Side-chain replacements in a nanobody designed against a RidA family protein

The target was a RidA family protein from Actinomadura.

Target sequence: MTEKITRINPEGLHETPGYHHITVVEAGRTAHLAGQCPVGLDGEVVGVGDLDAQIDQVVVNSMAALRAVEAGPEDVVRSVIYVASGDQKVLGHAWARLADSPLAEAFTTASTLLGVAQLGFSDQLIEIDLTAAL

Starting nanobody, numbered sequentially along the chain: QVQLQESGGGLVQAGGSLRLSCAASGSDYPIFKMGWYRQAPGKEREFVATIIVNRITKYADSVKGRFTISRDNAKNTVYLQMNSLKPEDTAVYYCAVSEGVGYPGSGKFDYWGQGTQVTVSS

This is the structural model for those sequences.
């Protein structure tokens, strides 16, 4: 039995709301996903002004990208969540919705949650960066 | 502004059970982190249990196996089922919540209730 991925919350670091402080990955192939945006196949931002719709589209896109390399949310070893908001309540909501989605397991790994002033595409409210061990 | 209302406290004999409830009003979102703390006379307030929005829980060692925390996200309500109560559980029980991720750990919360008395007679 081989532990490809080991997640650790060591003594001496603060409690977390579901992520692990440390994720250790055995040597092997790594997939680095581009930041996943709430953009549909037509090239348009889905759910303008609607954070929940944008979160759901980013989940769909992230699942598709993981499937393209035969990975699932359980193979994610690093995630960064960017929310275009200065309001901590909005950030917490985005985390909660992601953590209750099909992508939920991706947020048990080493994770970062950030509020940012602006994202790259017009009307974009959320983006996530994922790294997976293959 | 979030307002908290605890209920369910009272007098119970040792070995008995009580269920505490705390309803949070005034938030546009499901409350991210909810918890219960208690303070006995002459002691510092102590951690009892926490639950976050995706239902991950943590318990103080002194209550593990006897107390169960749960939540109803649609009602923004947290519950504490207290079984096998002991006289040592006698305290004022406080509900605490954070709307967003709030502070790390179980020690700080944005909003606190006024408390409900639990008295366990021997």
């Amino acid at each position: 039995m081989t532990e490809k991925i080991t997640r650790i919350n060591p003594e001496g670091l603060h409690e977390t709301p579901g992520y692990h402080h440390i994720t250790v990955v055995e040597a092997g192939r790594t997939a680095h996903l581009a930041g996943q945006c709430p953009v549909g196949l037509d090239g348009e931002v889905v759910g303008v002004g609607d954070l929940d719709a944008q979160i759901d589209q980013v989940v769909v896109n992230s699942m598709a990208a993981l499937r393209a390399v035969e990975a699932g949310p359980e193979d994610v070893v690093r995630s960064v969540i960017y929310v275009a908001s200065g309001d901590q309540k909005v950030l917490g909501h985005a985390w909660a919705r992601l953590a209750d989605s099909p992508l939920a397991e991706a947020f048990t790994t080493a994770s970062t949650l950030l509020g940012v002033a602006q994202l790259g595409f017009s009307d974009q409210l959320i983006e996530i960066d994922l790294t997976a061990a293959l | 502004q979030v307002q908290l209302q605890e209920s369910g406290g009272g007098l119970v004999q040792a070995g008995g059970s009580l269920r505490l409830s705390c309803a949070a009003s005034g938030s546009d979102y499901p409350i991210f982190k909810m918890g219960w703390y208690r303070q006995a006379p002459g002691k510092e307030r102590e951690f009892v249990a926490t639950i976050i929005v995706n239902r991950i829980t943590k318990y103080a060692d002194s209550v593990k196996g006897r107390f169960t925390i749960s939540r109803d996200n649609a009602k923004n309500t947290v519950y504490l089922q207290m079984n096998s109560l002991k006289p040592e559980d006698t305290a004022v029980y406080y509900c605490a919540v954070s709307e967003g991720v709030g502070y790390p750990g179980s020690g700080k919360f944005d909003y606190w209730g006024q408390g409900t008395q639990v008295t366990v007679s021997s």

All structures and changes in binding were predicted computationally, and none was measured in the laboratory.

The V101L variant, altered in the nanobody's CDR3, was predicted to bind about as tightly as its parent, the starting design. Neither could be placed reliably on the target, so there were no contacts to interpret. V101 was retained.

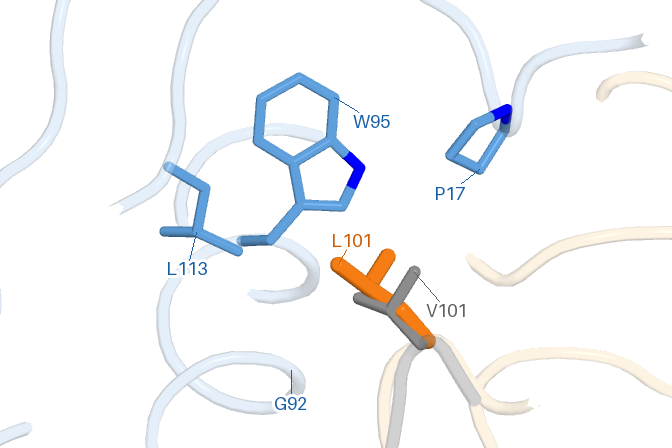
V101L, with the old side chain in gray, the new one in orange, and target P17, G92, W95 and L113 in blue. In every panel, a dashed line is a polar contact in that particular model; some don't hold up in repeat predictions, and the text doesn't count them.

G100H, also in CDR3, appeared to improve predicted binding. Unlike the parent, this variant took up a defined position on the target, although H100 only grazed target Q88. So faint a contact did not explain the gain, which may have come from removing a flexible glycine. The variant became the parent.

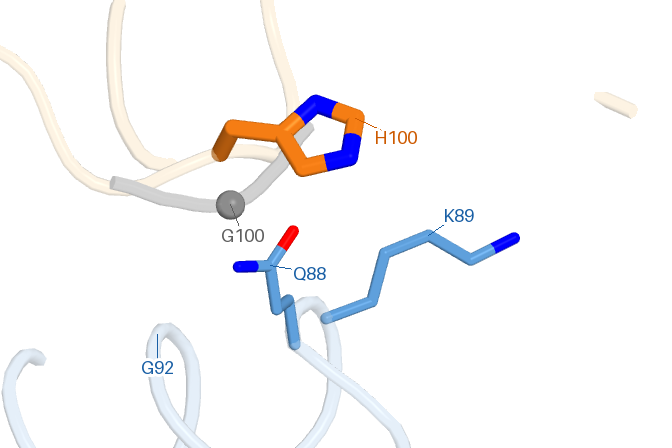
G100H beside target Q88, K89 and G92.

Modelled binding improved with P30S and F32N together in CDR1. P30 had scarcely reached target H93, whereas S30 lay against it and formed hydrogen bonds through both side chain and backbone. F32 had rested against target P17, G92 and W95; the smaller N32 kept only G92 but hydrogen-bonded to its backbone. Binder Y29 also gained a hydrogen bond to target D87 and contact with target K89 and V90. Small polar side chains seemed to suit this target helix, though neither replacement could be credited alone. Both were carried forward.

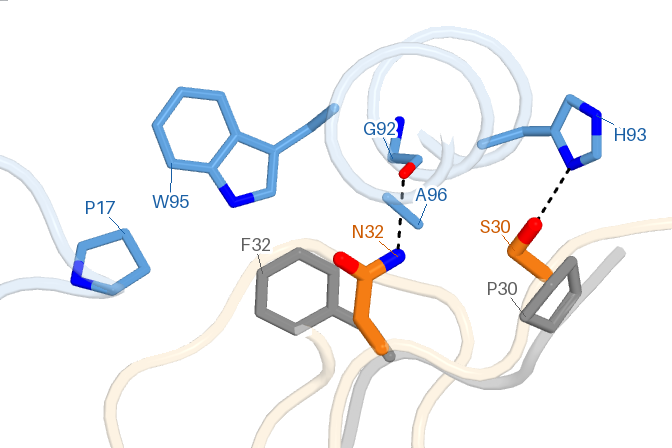
P30S and F32N with target P17, G92, H93 and W95.

According to the prediction, I52L in CDR2 made the nanobody better at holding the target. Both isomers lay against target P17, so the contacts did not account for the difference, although leucine's more distant branch point may have fitted the proline ring better. L52 joined the parent.

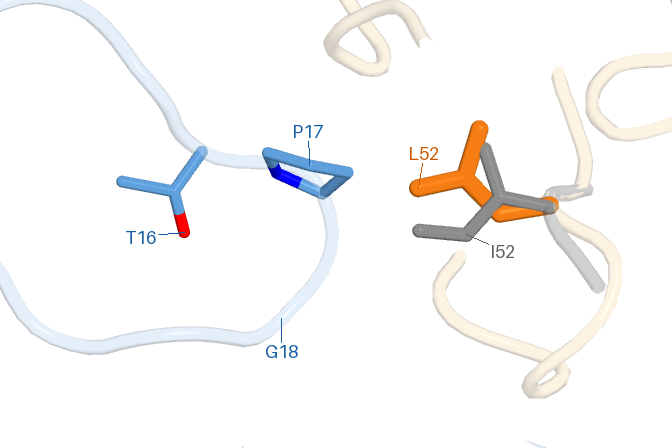
I52L beside target T16, P17 and G18.

Y103N within CDR3 favored binding in the model. The tyrosine had covered target E15 and T16, whereas the asparagine met target H14. Binder P104 took over E15 and T16, and binder G105 lost a backbone hydrogen bond to E15. Removing the bulky ring may have let the proline settle against this target loop. N103 was kept.

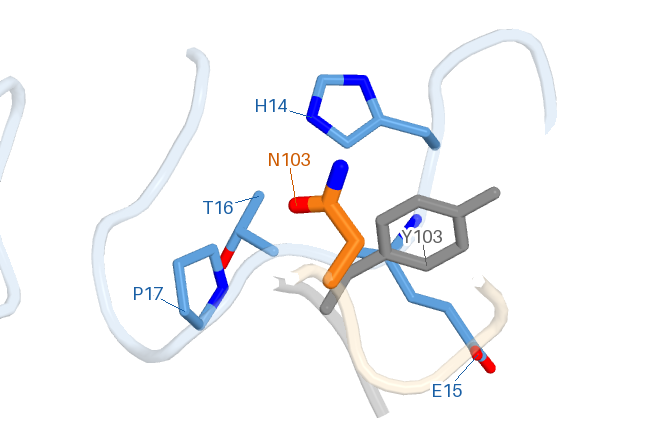
Y103N with target H14, E15, T16 and P17.

If tested, a variant combining P104R and G105L in CDR3 would be expected to fall behind the parent. R104 only brushed target E15 and left T16, while L105 turned a marginal contact with E15 into a backbone hydrogen bond. Binder R55 gained a salt bridge to target D100, but binder E99 lost its bridge to target K89, and binder N103 left target H14. Loss of the proline was a plausible cause that this pair could not isolate. Neither replacement was kept.

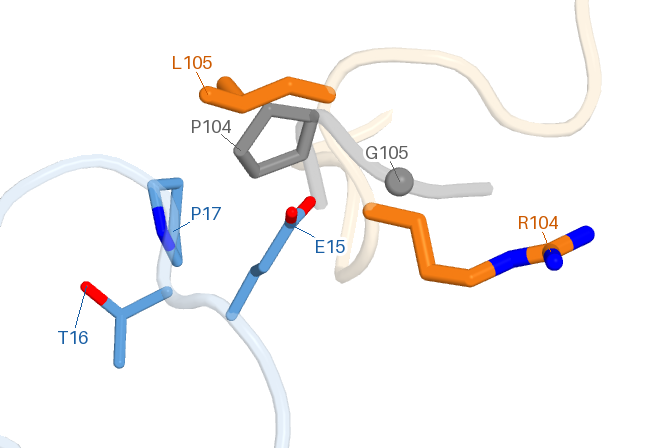
P104R and G105L beside target E15, T16 and P17.

The variant carrying S30G and the reversion N103Y was predicted to bind less tightly than the parent. G30 kept the backbone hydrogen bond to target H93 but lacked serine's side-chain bond and packing. Y103 returned from target H14 to E15 and T16, and binder P104 lost T16. Binder Y29 also lost its bond to target D87, and new contacts from binder R55 and N73 to target D100 evidently did not compensate. The result agreed with the earlier preference for N103, but left the share of S30G unresolved. The parent was unchanged.

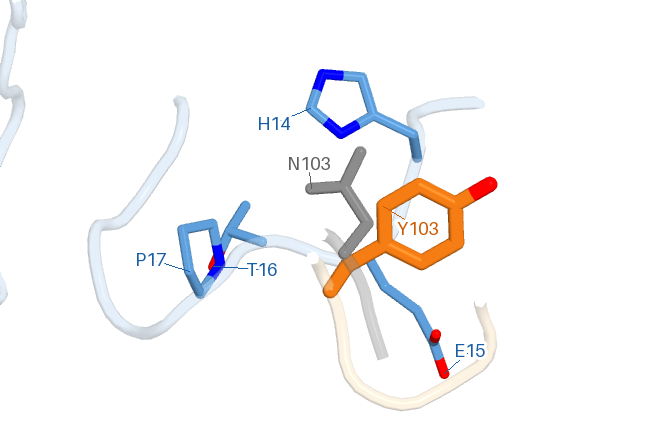
N103Y with target H14, E15, T16 and P17.

E99D in CDR3 appeared to impair computed binding and was discarded. The aspartate still touched target K89 but no longer formed a salt bridge with it, and binder Y29 lost its hydrogen bond to target D87. Being one methylene shorter, aspartate probably could not present its charge to the lysine as glutamate had.

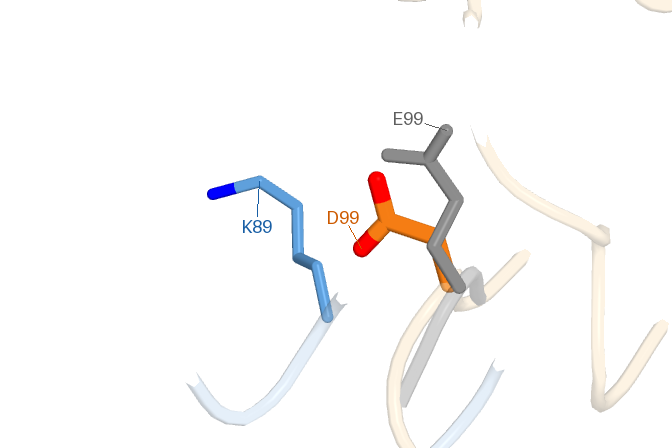
E99D beside target K89.

Predicted binding worsened with P104G. Proline had fitted against target E15 and T16, whereas glycine made only glancing contact with E15, and binder N103 shifted from target H14 to E15. Glycine offered neither the ring's packing surface nor its backbone restraint, and either could have mattered. P104 stayed.

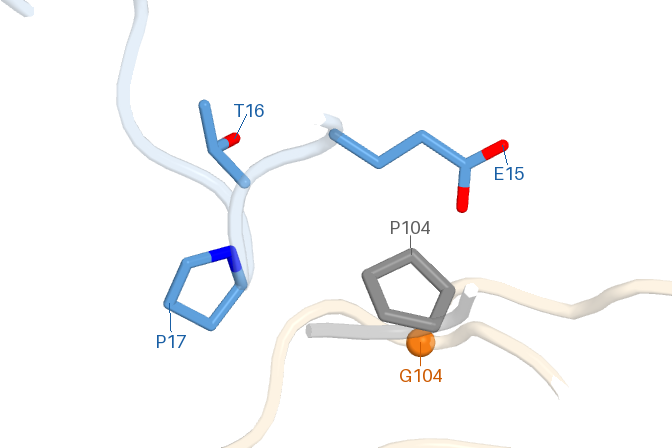
P104G beside target E15, T16 and P17.

According to the model, P104I made the nanobody worse at holding the target. Isoleucine maintained contact with target E15 but not T16, and binder N103 again left target H14. Hydrophobic bulk thus seemed a poor substitute for the shape and rigidity of proline, which was retained.

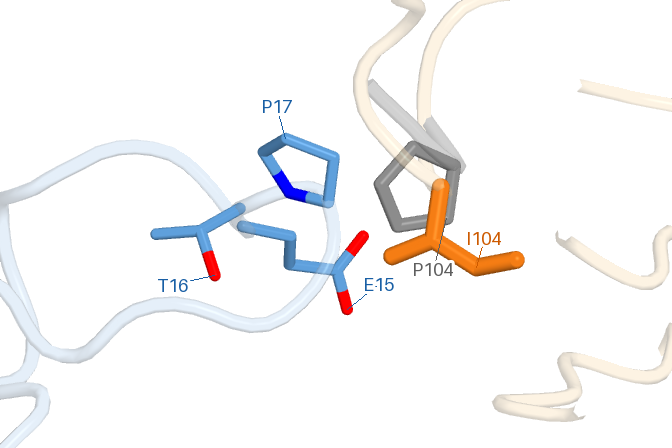
P104I beside target E15, T16 and P17.

G105N within CDR3 had a neutral influence on predicted binding. Asparagine made fuller contact with target E15 than glycine had, while binder N103 moved from target H14 to E15. The H14 contact therefore appeared replaceable, making it an unlikely sole explanation for the results at position 104. The parent kept G105.

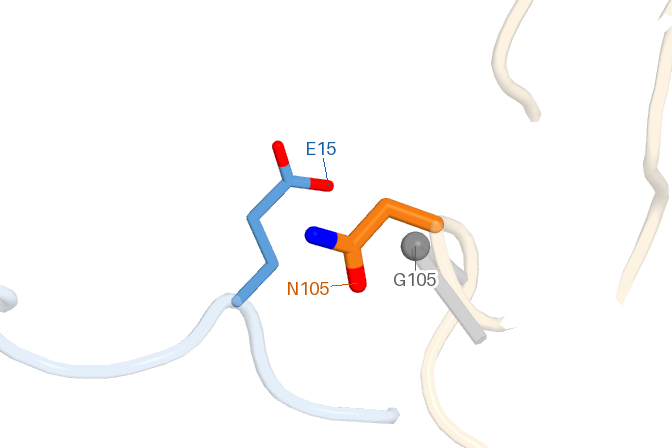
G105N beside target E15.

Y29D in CDR1 would be expected to trail the parent if tested. Tyrosine had hydrogen-bonded to target D87 and stretched across K89, V90 and H93. Aspartate retained only K89 and H93, and binder E99 lost its salt bridge to target K89. The short carboxylate offered less packing surface and was presumably a poor partner for the acidic D87. It was not adopted.

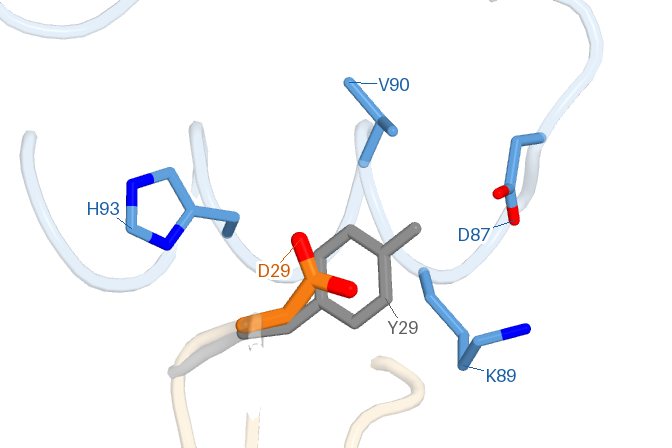
Y29D with target D87, K89, V90 and H93.

The Y29R variant was predicted to bind far less tightly than the parent. Of tyrosine's partners, arginine kept only target K89, bringing two positive charges close together. Binder N103 and P104 also lost target H14 and T16, respectively. Repulsion added to the loss of the aromatic ring may explain why arginine cost more than aspartate. Y29 remained.

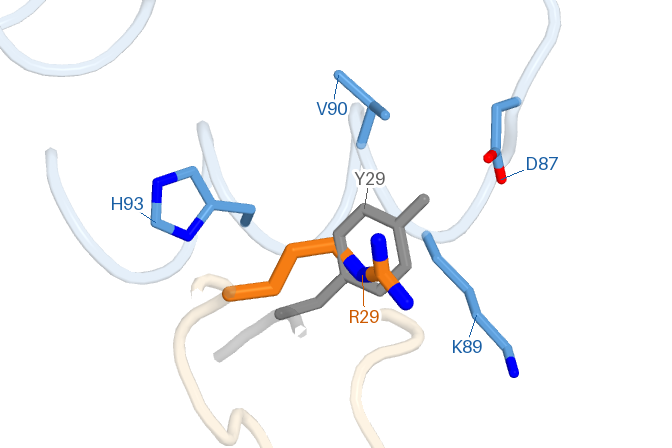
Y29R with target D87, K89, V90 and H93.

N32D in CDR1 appeared to impair modelled binding severely and was discarded. Asparagine had sat against target G92 and hydrogen-bonded to its backbone, whereas aspartate only skimmed target G92 and W95. The salt bridge from binder E99 to target K89 also disappeared. Because the two side chains are similar in size, the likely cause was the exchange of an amide, which can donate a hydrogen bond to a backbone carbonyl, for a charged group that cannot.

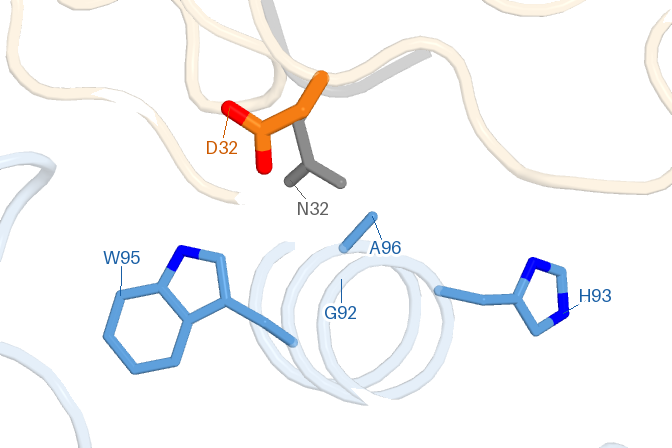
N32D with target G92, H93, W95 and A96.

With N54F in CDR2, computed binding worsened sharply. Asparagine had hydrogen-bonded to the backbone of target P17. Phenylalanine instead contacted target G18, W95, A99, A104, F107 and T108, and binder N103 lost target H14. The broader contact apparently could not make up for the lost hydrogen bond, and the large ring may have disturbed the surrounding fit. N54 was retained.

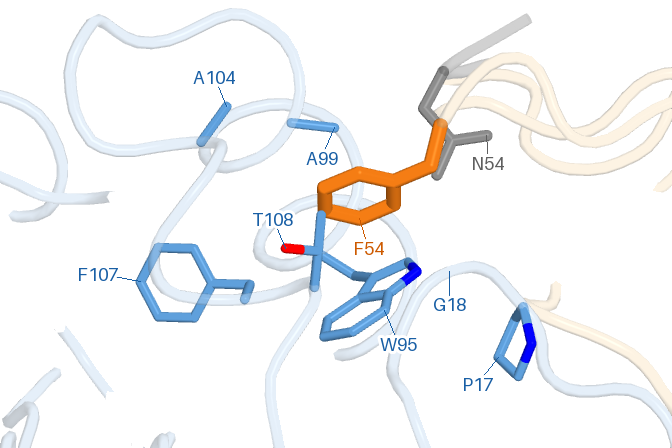
N54F with target P17, G18, W95, A99, A104, F107 and T108.

According to the prediction, V53A in CDR2 together with H100I in CDR3 left the nanobody no better or worse at holding the target. Alanine hardly reached target A96, against which valine had rested. H100 lay against target Q88 and K89 in the parent, and isoleucine kept only Q88. Binder Y29 lost its hydrogen bond to target D87, and binder E99 its salt bridge to target K89. The contacts did not explain why these losses were tolerated here but not with E99D. Neither replacement was adopted.

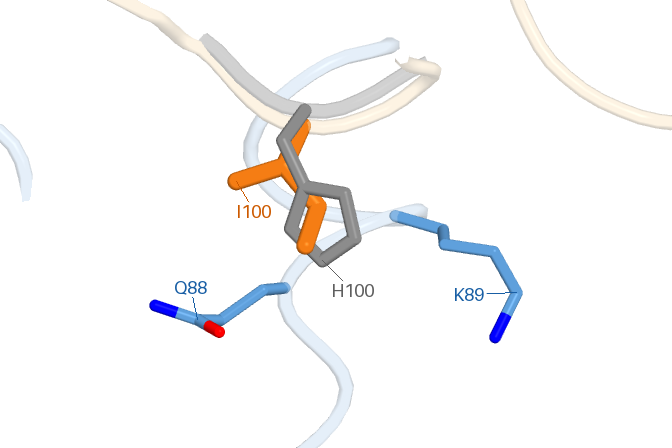
H100I beside target Q88 and K89.

The best design overall carried P30S, F32N, I52L, G100H and Y103N. It was predicted to bind far better than the starting nanobody, and its interface was modelled with confidence.

Final sequence: QVQLQESGGGLVQAGGSLRLSCAASGSDYSINKMGWYRQAPGKEREFVATILVNRITKYADSVKGRFTISRDNAKNTVYLQMNSLKPEDTAVYYCAVSEHVGNPGSGKFDYWGQGTQVTVSS

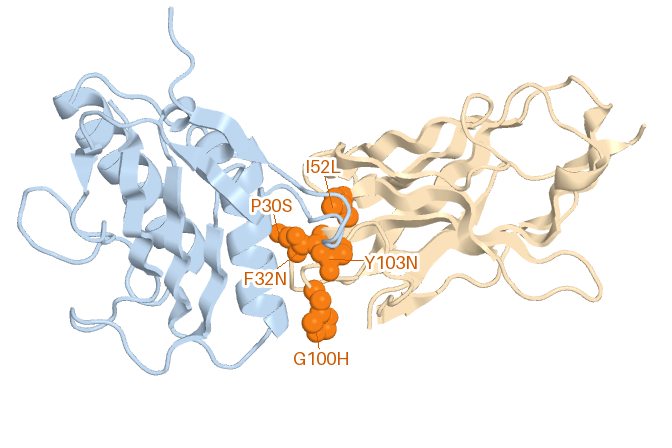
The final complex, with the target in pale blue, the nanobody in pale orange, and side chains that differ from the start as orange spheres.

Overall, the predictions favored a binder that engaged both the target helix following D87 and the target loop from H14 to P17. Along the helix, they favored an aromatic hydrogen-bonding residue at binder position 29 (tyrosine), a neutral amide at 32 for the backbone of target G92, and an acid long enough to pair with target K89 at 99 (glutamate). Serine at 30 bonded to target H93, although its effect was never isolated, and histidine was preferred to glycine at 100.

At the loop, they favored binder L52 against target P17, N54 bonded to that proline's backbone, a compact N103, and a rigid P104 against target E15 and T16. Binder I56 and V101 added nonpolar contact with P17, and binder K58 formed a salt bridge with E15, though their importance was not established. The predictions argued against either charge at binder position 29, aspartate at 32 or 99, aromatic bulk at 54 or 103, and replacement of the proline at 104.